# Editing a minibinder against an MD-2-related lipid-recognition protein

The surface covered by this binder was a patch of β-strands and neighbouring loops, with both hydrophobic and polar side chains. It belonged to an MD-2-related lipid-recognition domain-containing protein from the Colubroidea snakes, and the sequence used may be just one domain of it. Nothing here was measured: every structure and outcome was computed.

Target: MKVLKVVPVLLSLIYTTFSITRWPTHIICKNNNLEVSYRSCDPLQDVALSVDSCTYVASRDVNIRLATVLRHAINELSVDFSLTINGEIVPLYSKQLCERNQPQFQFCGKKKGEYIYYSGSISLNMENIPQGEFNMTAQLFNEDRHTIICANFYINNA

Starting binder, 66 residues: EEPMMSKEQIKKFLKYILKTKNKKTKKALIRFIYSLFRKYLENTTDEEIKKLLKELKKYGDIYDFN

In silico complex, binder last:
């Protein structure tokens, strides 16, 4: 009784605890019509992200600041973006952000345990932010497909 | 500066929309890509993109793309 049933009960409690625990939602932007927030989708760590301005102008870059600690080395880095609309997950876009011997980002060549801080601009090259509610997922990963950063974005443009 | 989606990624997304069976979701995705790239989609010379857009228009009154 004691040993035989204790293990299944403990496993059940562990699974229940994991299903409840989530990273907090962080607000990046909130104004009259636009709200953008994010939550880390990496089960092991949060990520710090902010933008300098919530006013989007189509031909202008967006300045961001991003910080996290590396749990895996980065010799190559890639990002996948996907969209969630009406419960459907849609792959949007993939890009390699750094290659070996390509200093495009300051992340390339950093090792496990190092702190990374990015402050720079990105080009969205969009005409408008789409109306309504939609979610986006950005997942950055290294050459071995280890997750470096995972973030779910929640956008509401009324 | 490189655009968020390349021409090839736009084609993949348009093909995805054509295969989408849920009509409400398909309409939402069409609105989404036109919000992002209306001028490009309206003025493109890429024949494959034009064919994909023509196929999307056959989907009835799926938004007048304005």
């Amino acid at each position: 009784m004691k040993v035989l049933k204790v293990v299944p009960v403990l496993l059940s409690l562990i699974y229940t605890t994991f299903s409840i625990t989530r990273w907090p939602t962080h607000i990046i932007c909130k104004n009259n019509n636009l709200e953008v927030s994010y939550r880390s989708c990496d089960p092991l760590q949060d990520v710090a992200l902010s933008v300098d301005s919530c006013t989007y102008v189509a031909s202008r870059d967006v300045n961001i600041r991003l910080a996290t600690v590396l749990r895996h080395a980065i010799n190559e880095l890639s990002v996948d973006f996907s969209l969630t609309i009406n419960g459907e997950i849609v792959p949007l876009y993939s890009k390699q952000l750094c290659e070996r011997n390509q200093p495009q980002f300051q992340f390339c060549g950093k090792k496990k345990g190092e702190y990374i801080y990015y402050s720079g601009s990105i080009s969205l090259n969009m005409e408008n932010i789409p109306q309504g509610e939609f979610n986006m997922t950005a997942q950055l990963f290294n050459e071995d497909r280890h997750t470096i950063i995972c973030a779910n974005f929640y956008i509401n443009n009324a | 500066e490189e655009p968020m989606m390349s021409k090839e990624q736009i084609k993949k997304f348009l093909k995805y929309i054509l295969k989408t069976k849920n009509k409400k979701t398909k309409k939402a995705l069409i609105r989404f890509i036109y919000s992002l790239f209306r001028k490009y989609l309206e003025n493109t010379t890429d024949e494959e993109i034009k064919k994909l857009l023509k196929e999307l228009k056959k989907y009835g009154d799926i938004y007048d793309f304005n």

Each variant was built from the best design so far, the parent, and compared with it.

## F37->N

Once the binder took on F37->N, its predicted engagement with the target was impaired. Binder F37 sat in the loop after helix 2 and only grazed target N125 and E127. The variant could not be placed reliably, a result those faint contacts did not explain. The parent stayed.

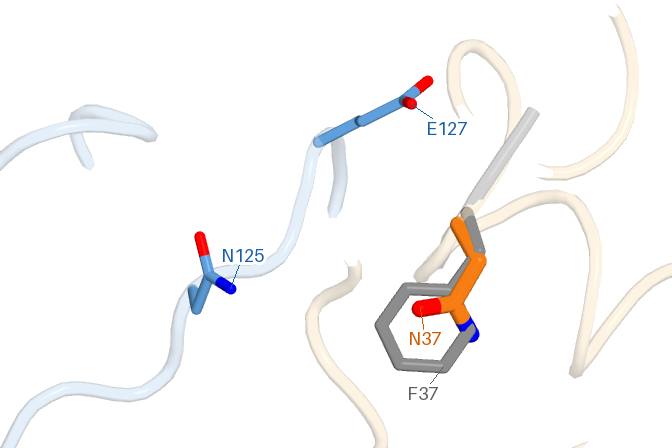
F37->N laid onto the parent's pose near target N125 and E127, with the old side chain gray, the new one orange and target residues blue. Throughout, dashed lines are the polar contacts of just the one model drawn; the discussion ignores those that don't recur across predictions.

## F32->L and L36->Y

The model suggested that F32->L with L36->Y left affinity far lower. In helix 2, binder F32 had rested against target L83, L92, P130 and F134, and binder L36 against target M126 and P130. No dependable complex emerged, and the parent stayed. Leucine may have underfilled one hydrophobic site, or tyrosine crowded the other.

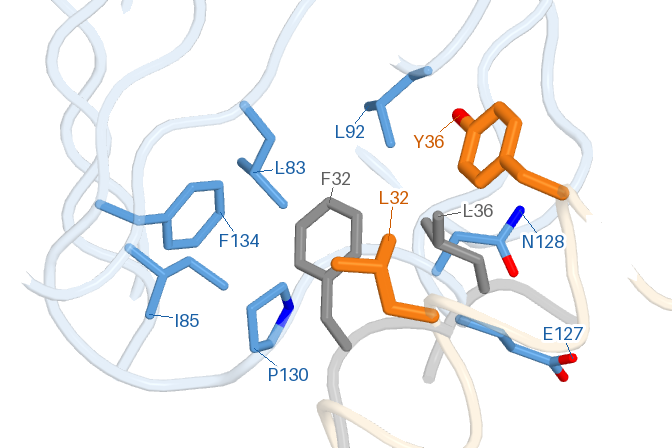
F32->L and L36->Y with target L83, L92, P130 and F134.

## E2->R and F13->K

Given E2->R and F13->K, the binder was expected to bind far worse. Binder E2, in the N-terminal loop, had formed a salt bridge with target K95, while F13 of helix 1 covered target V90 and L92. The edits risked pairing like charges and burying a lysine among hydrophobic groups. The variant's position was uncertain, and it was dropped.

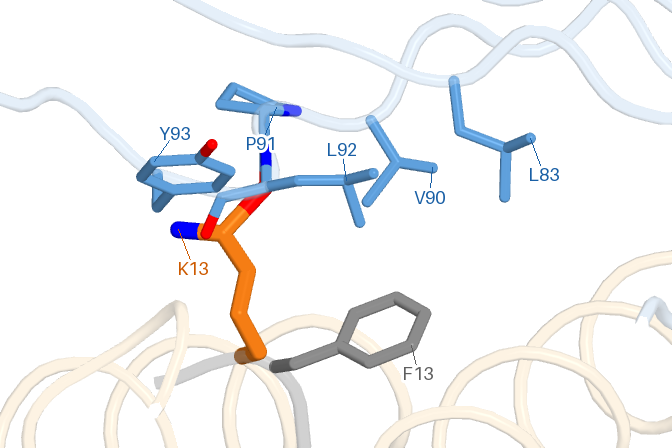
F13->K with target L83, V90, P91, L92 and Y93.

## A28->Y and K39->Y

For A28->Y with K39->Y, the prediction was about the same binding. Binder Y28 in helix 2 touched target I85, as alanine had. In helix 3, binder Y39 kept the backbone hydrogen bond to target E127 but lost lysine's close fit against it. Binder Y16 also lost its bond to the backbone of target I89. The rings seemed tolerated but found no new partners, and the parent stayed.

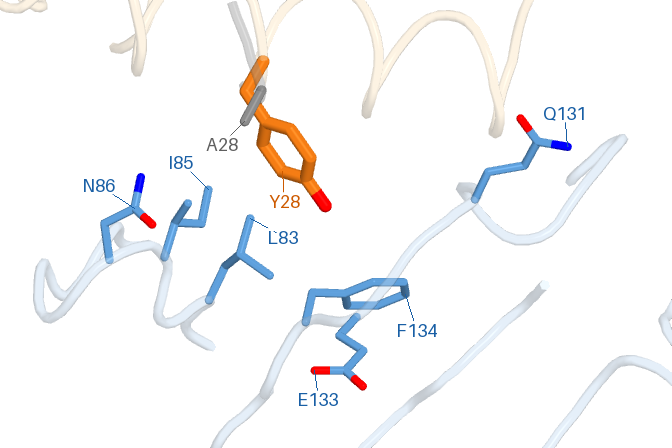
A28->Y with target L83, I85, N86 and F134.

## F32->L, L36->I, R38->Y and Y40->F

With F32->L, L36->I, R38->Y and Y40->F in place, the binder fell far below the parent in the prediction and was discarded. In helix 3, binder R38 had bonded to target E127 through its backbone, and Y40 had scarcely reached that residue. No reliable arrangement was found. The reshaped hydrophobic pair in helix 2 was a plausible cause, though no edit could be singled out.

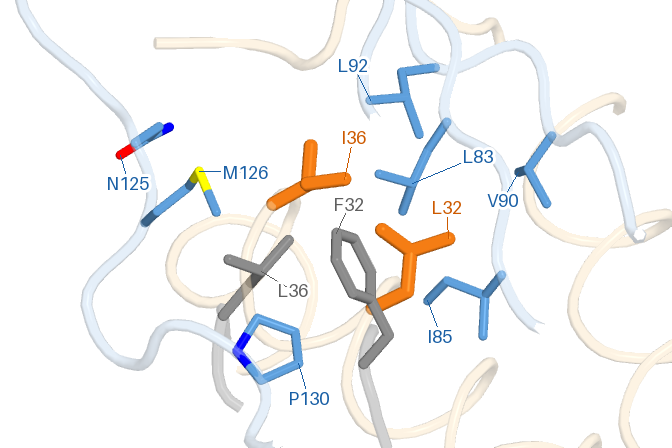
F32->L and L36->I with target L83, L92, M126 and P130.

## M4->Q, Y16->H, F32->Y and R38->A

The computed effect of M4->Q, Y16->H, F32->Y and R38->A was a large drop in engagement. Binder M4, in the N-terminal loop, had touched target M126. Binder Y16, in helix 1, had lain over target V90 and P91. Glutamine made the first contact polar, and Y32 may have pushed a hydroxyl into a hydrophobic site. The model could not settle on a complex, and the parent stayed.

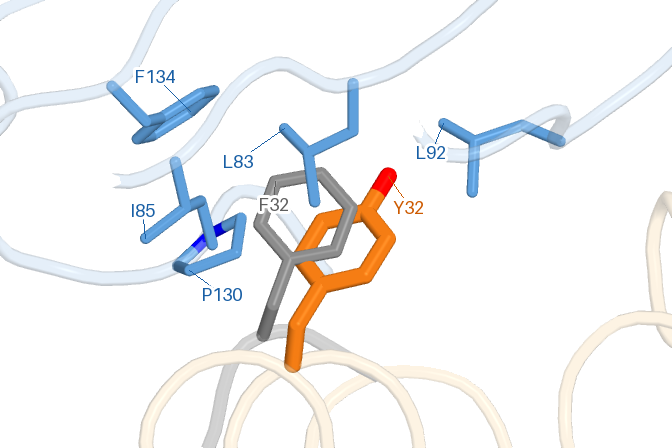
F32->Y with target L83, I85, L92, P130 and F134.

## E2->I, K24->E, F32->H and F37->I

When the binder took on E2->I, K24->E, F32->H and F37->I, predicted engagement was severely impaired and its placement became doubtful. Binder K24, in helix 2, had only brushed target N86, and F37 was similarly peripheral. The likelier costs were losing the salt bridge to target K95 and offering a polar ring to target L83 and F134. These edits were dropped.

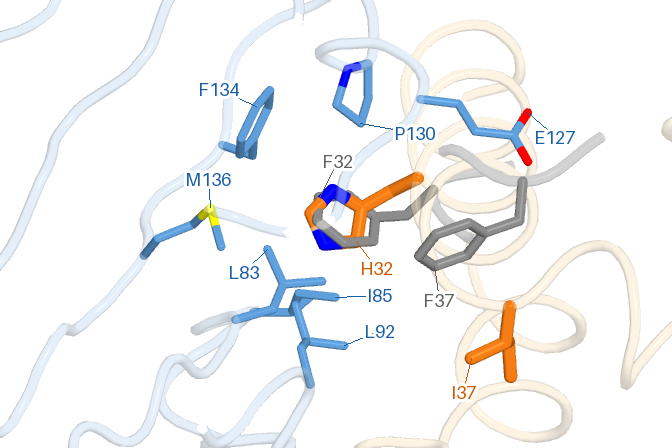
F32->H and F37->I with target L83, E127, P130 and F134.

## F13->V and K39->W

The model put affinity lower after F13->V and K39->W. Valine shortened the binder's reach toward target V90 and L92, while tryptophan replaced a positive side chain beside the negative target E127. Without a trustworthy structure, the two effects could not be separated. The starting design remained the parent.

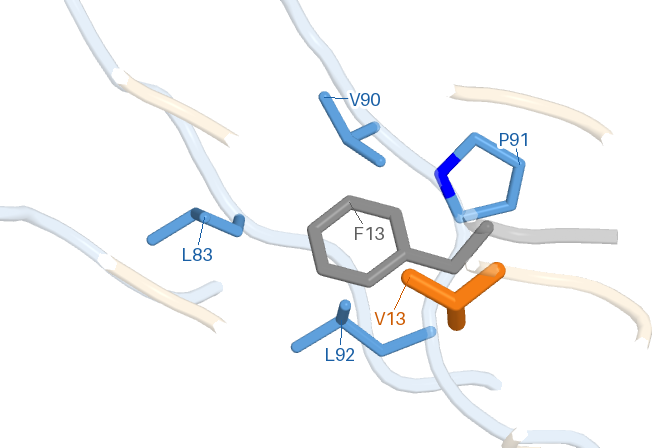
F13->V with target L83, V90, P91 and L92.

## M4->F, Q9->F, Y16->H and L36->A

Given M4->F, Q9->F, Y16->H and L36->A, the binder was expected to bind better, and it became the parent.

Binder F4 left target M126 for target F81, Y93 and L124, and made a backbone pairing with target S123. Binder M5 took over the contact with target M126 and bonded to target N125. In helix 1, binder F9 met target L92, where glutamine had touched target Y93 and bonded to the backbone of target S94.

Binder H16 still touched target V90, but its hydrogen bond went to target E88 instead of I89. Binder A36 retained leucine's partners despite its size. Broader hydrophobic coverage probably helped, although the credit belonged to the set.

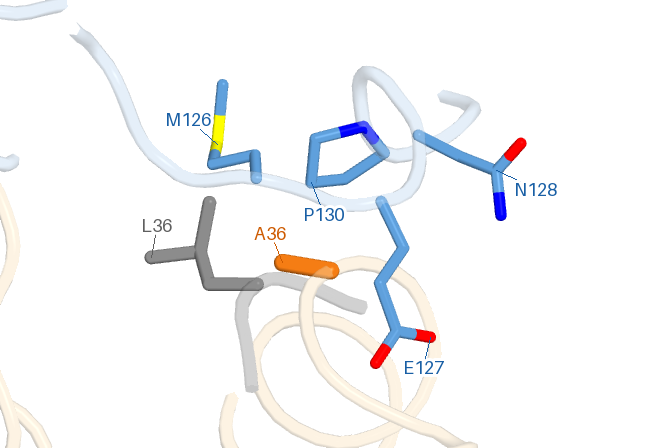
L36->A with target M126, E127, N128 and P130.

## F37->N and K39->R

For F37->N with K39->R, the prediction was better binding, and both were carried forward. Binder F37 had by now been resting on target M126, whereas N37 only skimmed target N125, M126 and E127. Binder R39 kept the backbone bond to target E127 without lysine's snug contact.

The gains appeared elsewhere: binder F4 reached target M136, binder M5 made a backbone pairing with target L124, and binder R31 met target Q131. Since F37->N alone had hurt the starting design, its effect apparently depended on the surrounding sequence.

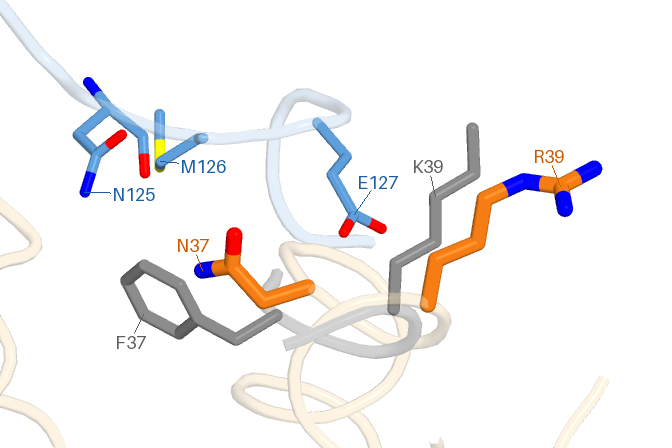
F37->N and K39->R with target N125, M126 and E127.

## T20->R and A36->I

With T20->R and A36->I in place, the binder was predicted to underperform the parent by far, and it was dropped. In the loop after helix 1, binder R20 turned a faint contact with target E88 into a salt bridge, but binder H16 lost its bond to that glutamate.

Binder I36 added contact with target M126 and lost the backbone pairing with target N128, while binder R31 and S35 lost interactions with target Q131. Arginine may have competed with histidine, and the branched isoleucine may have shifted the target loop.

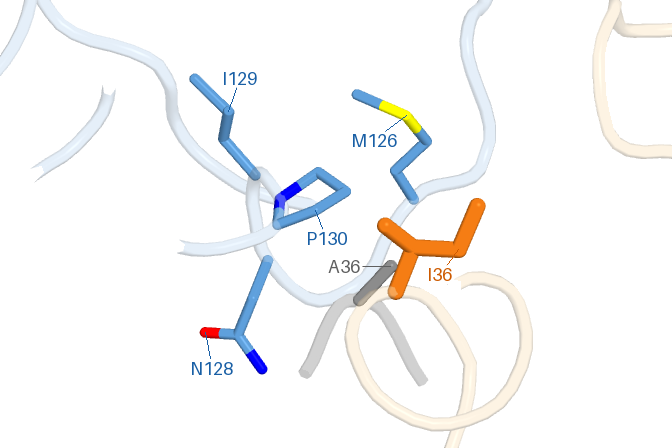
A36->I with target M126, N128, I129 and P130.

## F32->E

The computed effect of F32->E was sharply reduced engagement. The binder's ring had nestled among target L83, I85, P130 and F134, and with glutamate no convincing complex formed. This single edit isolated position 32, suggesting that the site needed hydrophobic bulk and could not compensate a buried charge. The parent stayed.

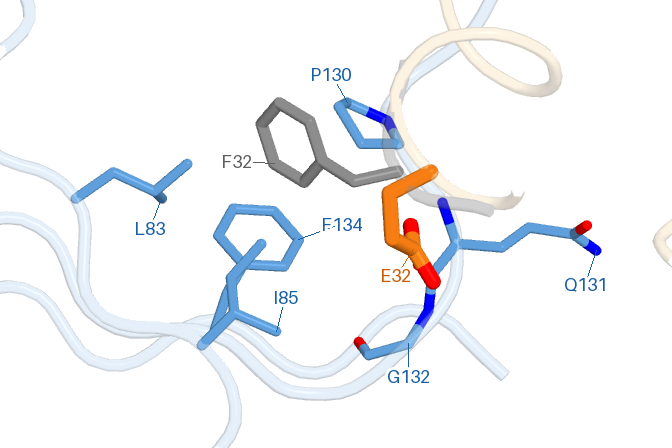
F32->E laid onto the parent's pose, with target L83, I85, P130 and F134.

## E2->V, S6->V, F9->H and T20->K

Taking on E2->V, S6->V, F9->H and T20->K greatly impaired predicted engagement. Binder V2 touched target Y93, which glutamate had only grazed, and binder H9 traded target L92 for Y93. Loop position 6 had no steady partner before or after. Binder K20 formed a salt bridge with target E88.

Meanwhile, binder F4 and M5 lost their backbone pairings with target S123 and L124. Loosening that N-terminal segment probably outweighed the new contacts, and the parent stayed.

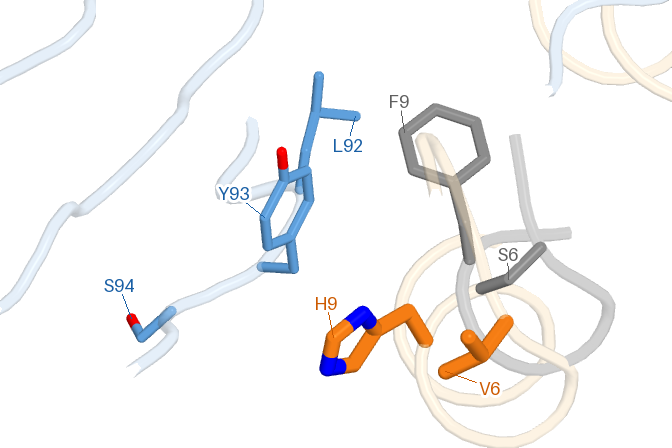
F9->H and S6->V with target L92, Y93 and S94.

## M5->A, K12->M, F32->L and Y40->N

According to the model, M5->A, K12->M, F32->L and Y40->N left affinity far lower, with no secure placement. Binder M5 had lain against target N125 and M126, so alanine probably gave up coverage there, as leucine may have at position 32. Binder K12, in helix 1, had only skimmed target L92, and binder Y40 had bonded to target E127 through its backbone. None of the edits was kept.

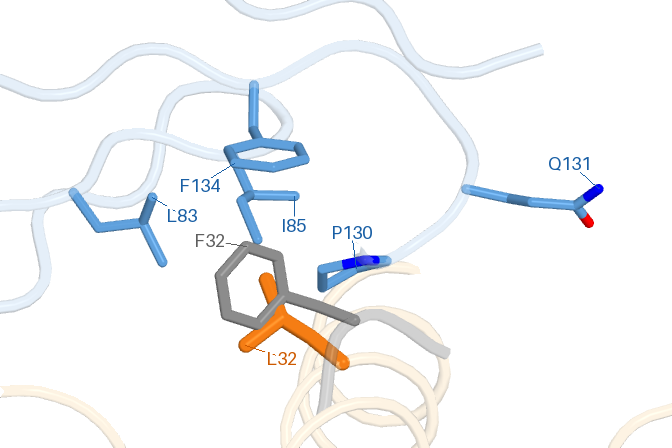
F32->L with target L83, I85, P130, Q131 and F134.

## F13->V

Given F13->V alone, the binder was expected to bind better, and it became the parent. Binder F13 had pressed against target L83 and V90, whereas valine only lightly met target L83 and L92. Neighbouring binder K12 now lay against target L92 and bonded to its backbone, and binder S35 gained a bond to target N128.

With F9 present, a smaller residue may have let helix 1 settle more comfortably. The earlier variant with V13 had lacked F9 and also carried K39->W.

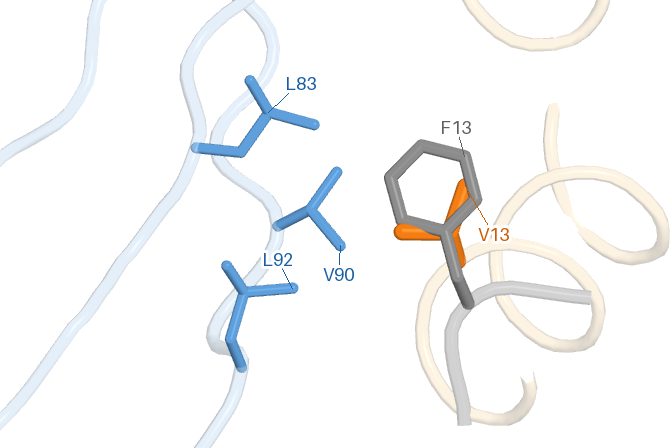
F13->V with target L83, V90 and L92.

## E2->Y, M5->Q, F9->M and F32->L

For E2->Y, M5->Q, F9->M and F32->L, the prediction was far worse binding, and the parent stayed. Binder E2 had been marginal beside target K95, but binder M5 had covered target M126, and binder F9 had spanned target L92, Y93 and M136. The variant could not be positioned with confidence, perhaps because these hydrophobic contacts and those of F32 were disturbed together.

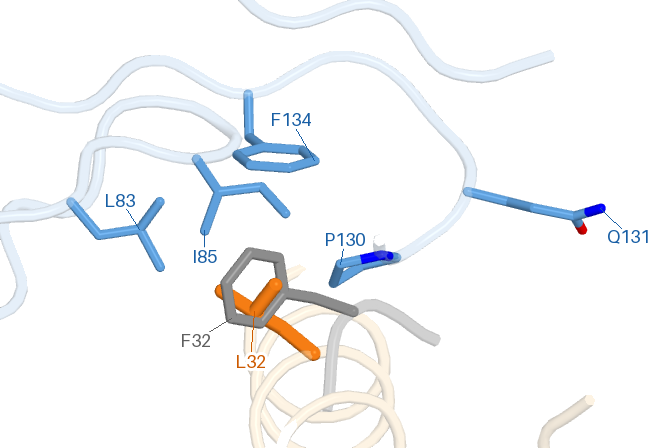
F32->L with target L83, I85, P130, Q131 and F134.

## Y40->Q and L56->A

With Y40->Q and L56->A in place, the binder was predicted to outperform the parent, and both edits were kept. Binder Q40 preserved the backbone bond to target E127 and added a hydrogen bond to target N125. Binder N37 gained bonds to the backbone of both, and binder T25 bonded to target E88.

A flexible amide plausibly suited this polar loop. Binder position 56, in helix 4, made no steady target contact with either residue, but an indirect contribution could not be excluded.

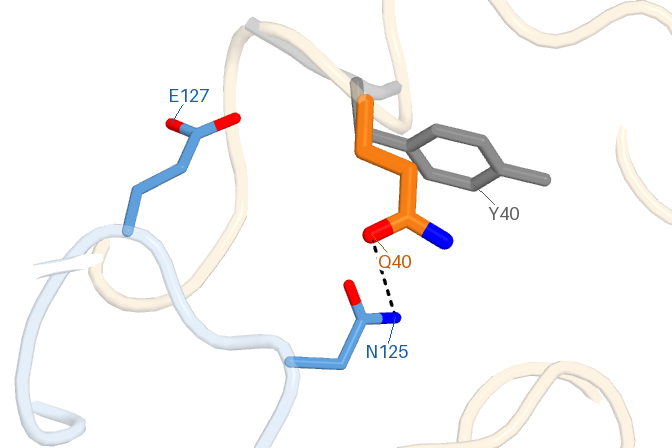
Y40->Q with target N125 and E127.

## The final design

That variant was the best overall, with a confidently modelled interface and far better predicted binding than the start. It carried M4->F, Q9->F, F13->V, Y16->H, L36->A, F37->N, K39->R, Y40->Q and L56->A.

Final binder: EEPFMSKEFIKKVLKHILKTKNKKTKKALIRFIYSANRRQLENTTDEEIKKLLKEAKKYGDIYDFN

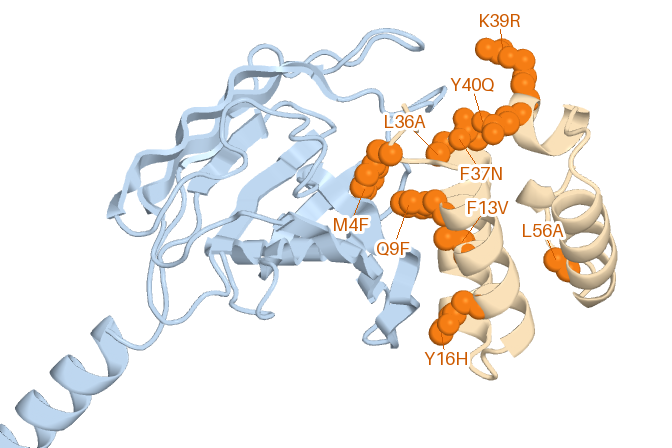
The final complex, with the target pale blue, the binder pale orange and side chains that differ from the start as orange spheres.

## What the predictions favored

The predictions favored phenylalanine at binder position 32, against target L83, I85, P130 and F134. Every variant replacing it fared far worse, although only glutamate was tested alone. A second hydrophobic group, binder F4, M5 and F9, covered target F81, L92, Y93, L124, M126 and M136, held alongside backbone pairings with target S123 and L124.

Small side chains were favored nearby: valine at binder position 13 in the later background, and alanine at 36, close to the target loop. Polar residues suited the rim, with binder H16, T20 and T25 bonding to target E88, and binder N37 and Q40 to target N125. Binder residues 36 to 40 held target E127 largely through backbone bonds.

The predictions argued against charge at binder position 32 and, less directly, against bulk at 36 or polar replacements at 5 and 9. They also discouraged adding a salt bridge to target E88 at the expense of existing hydrogen bonds.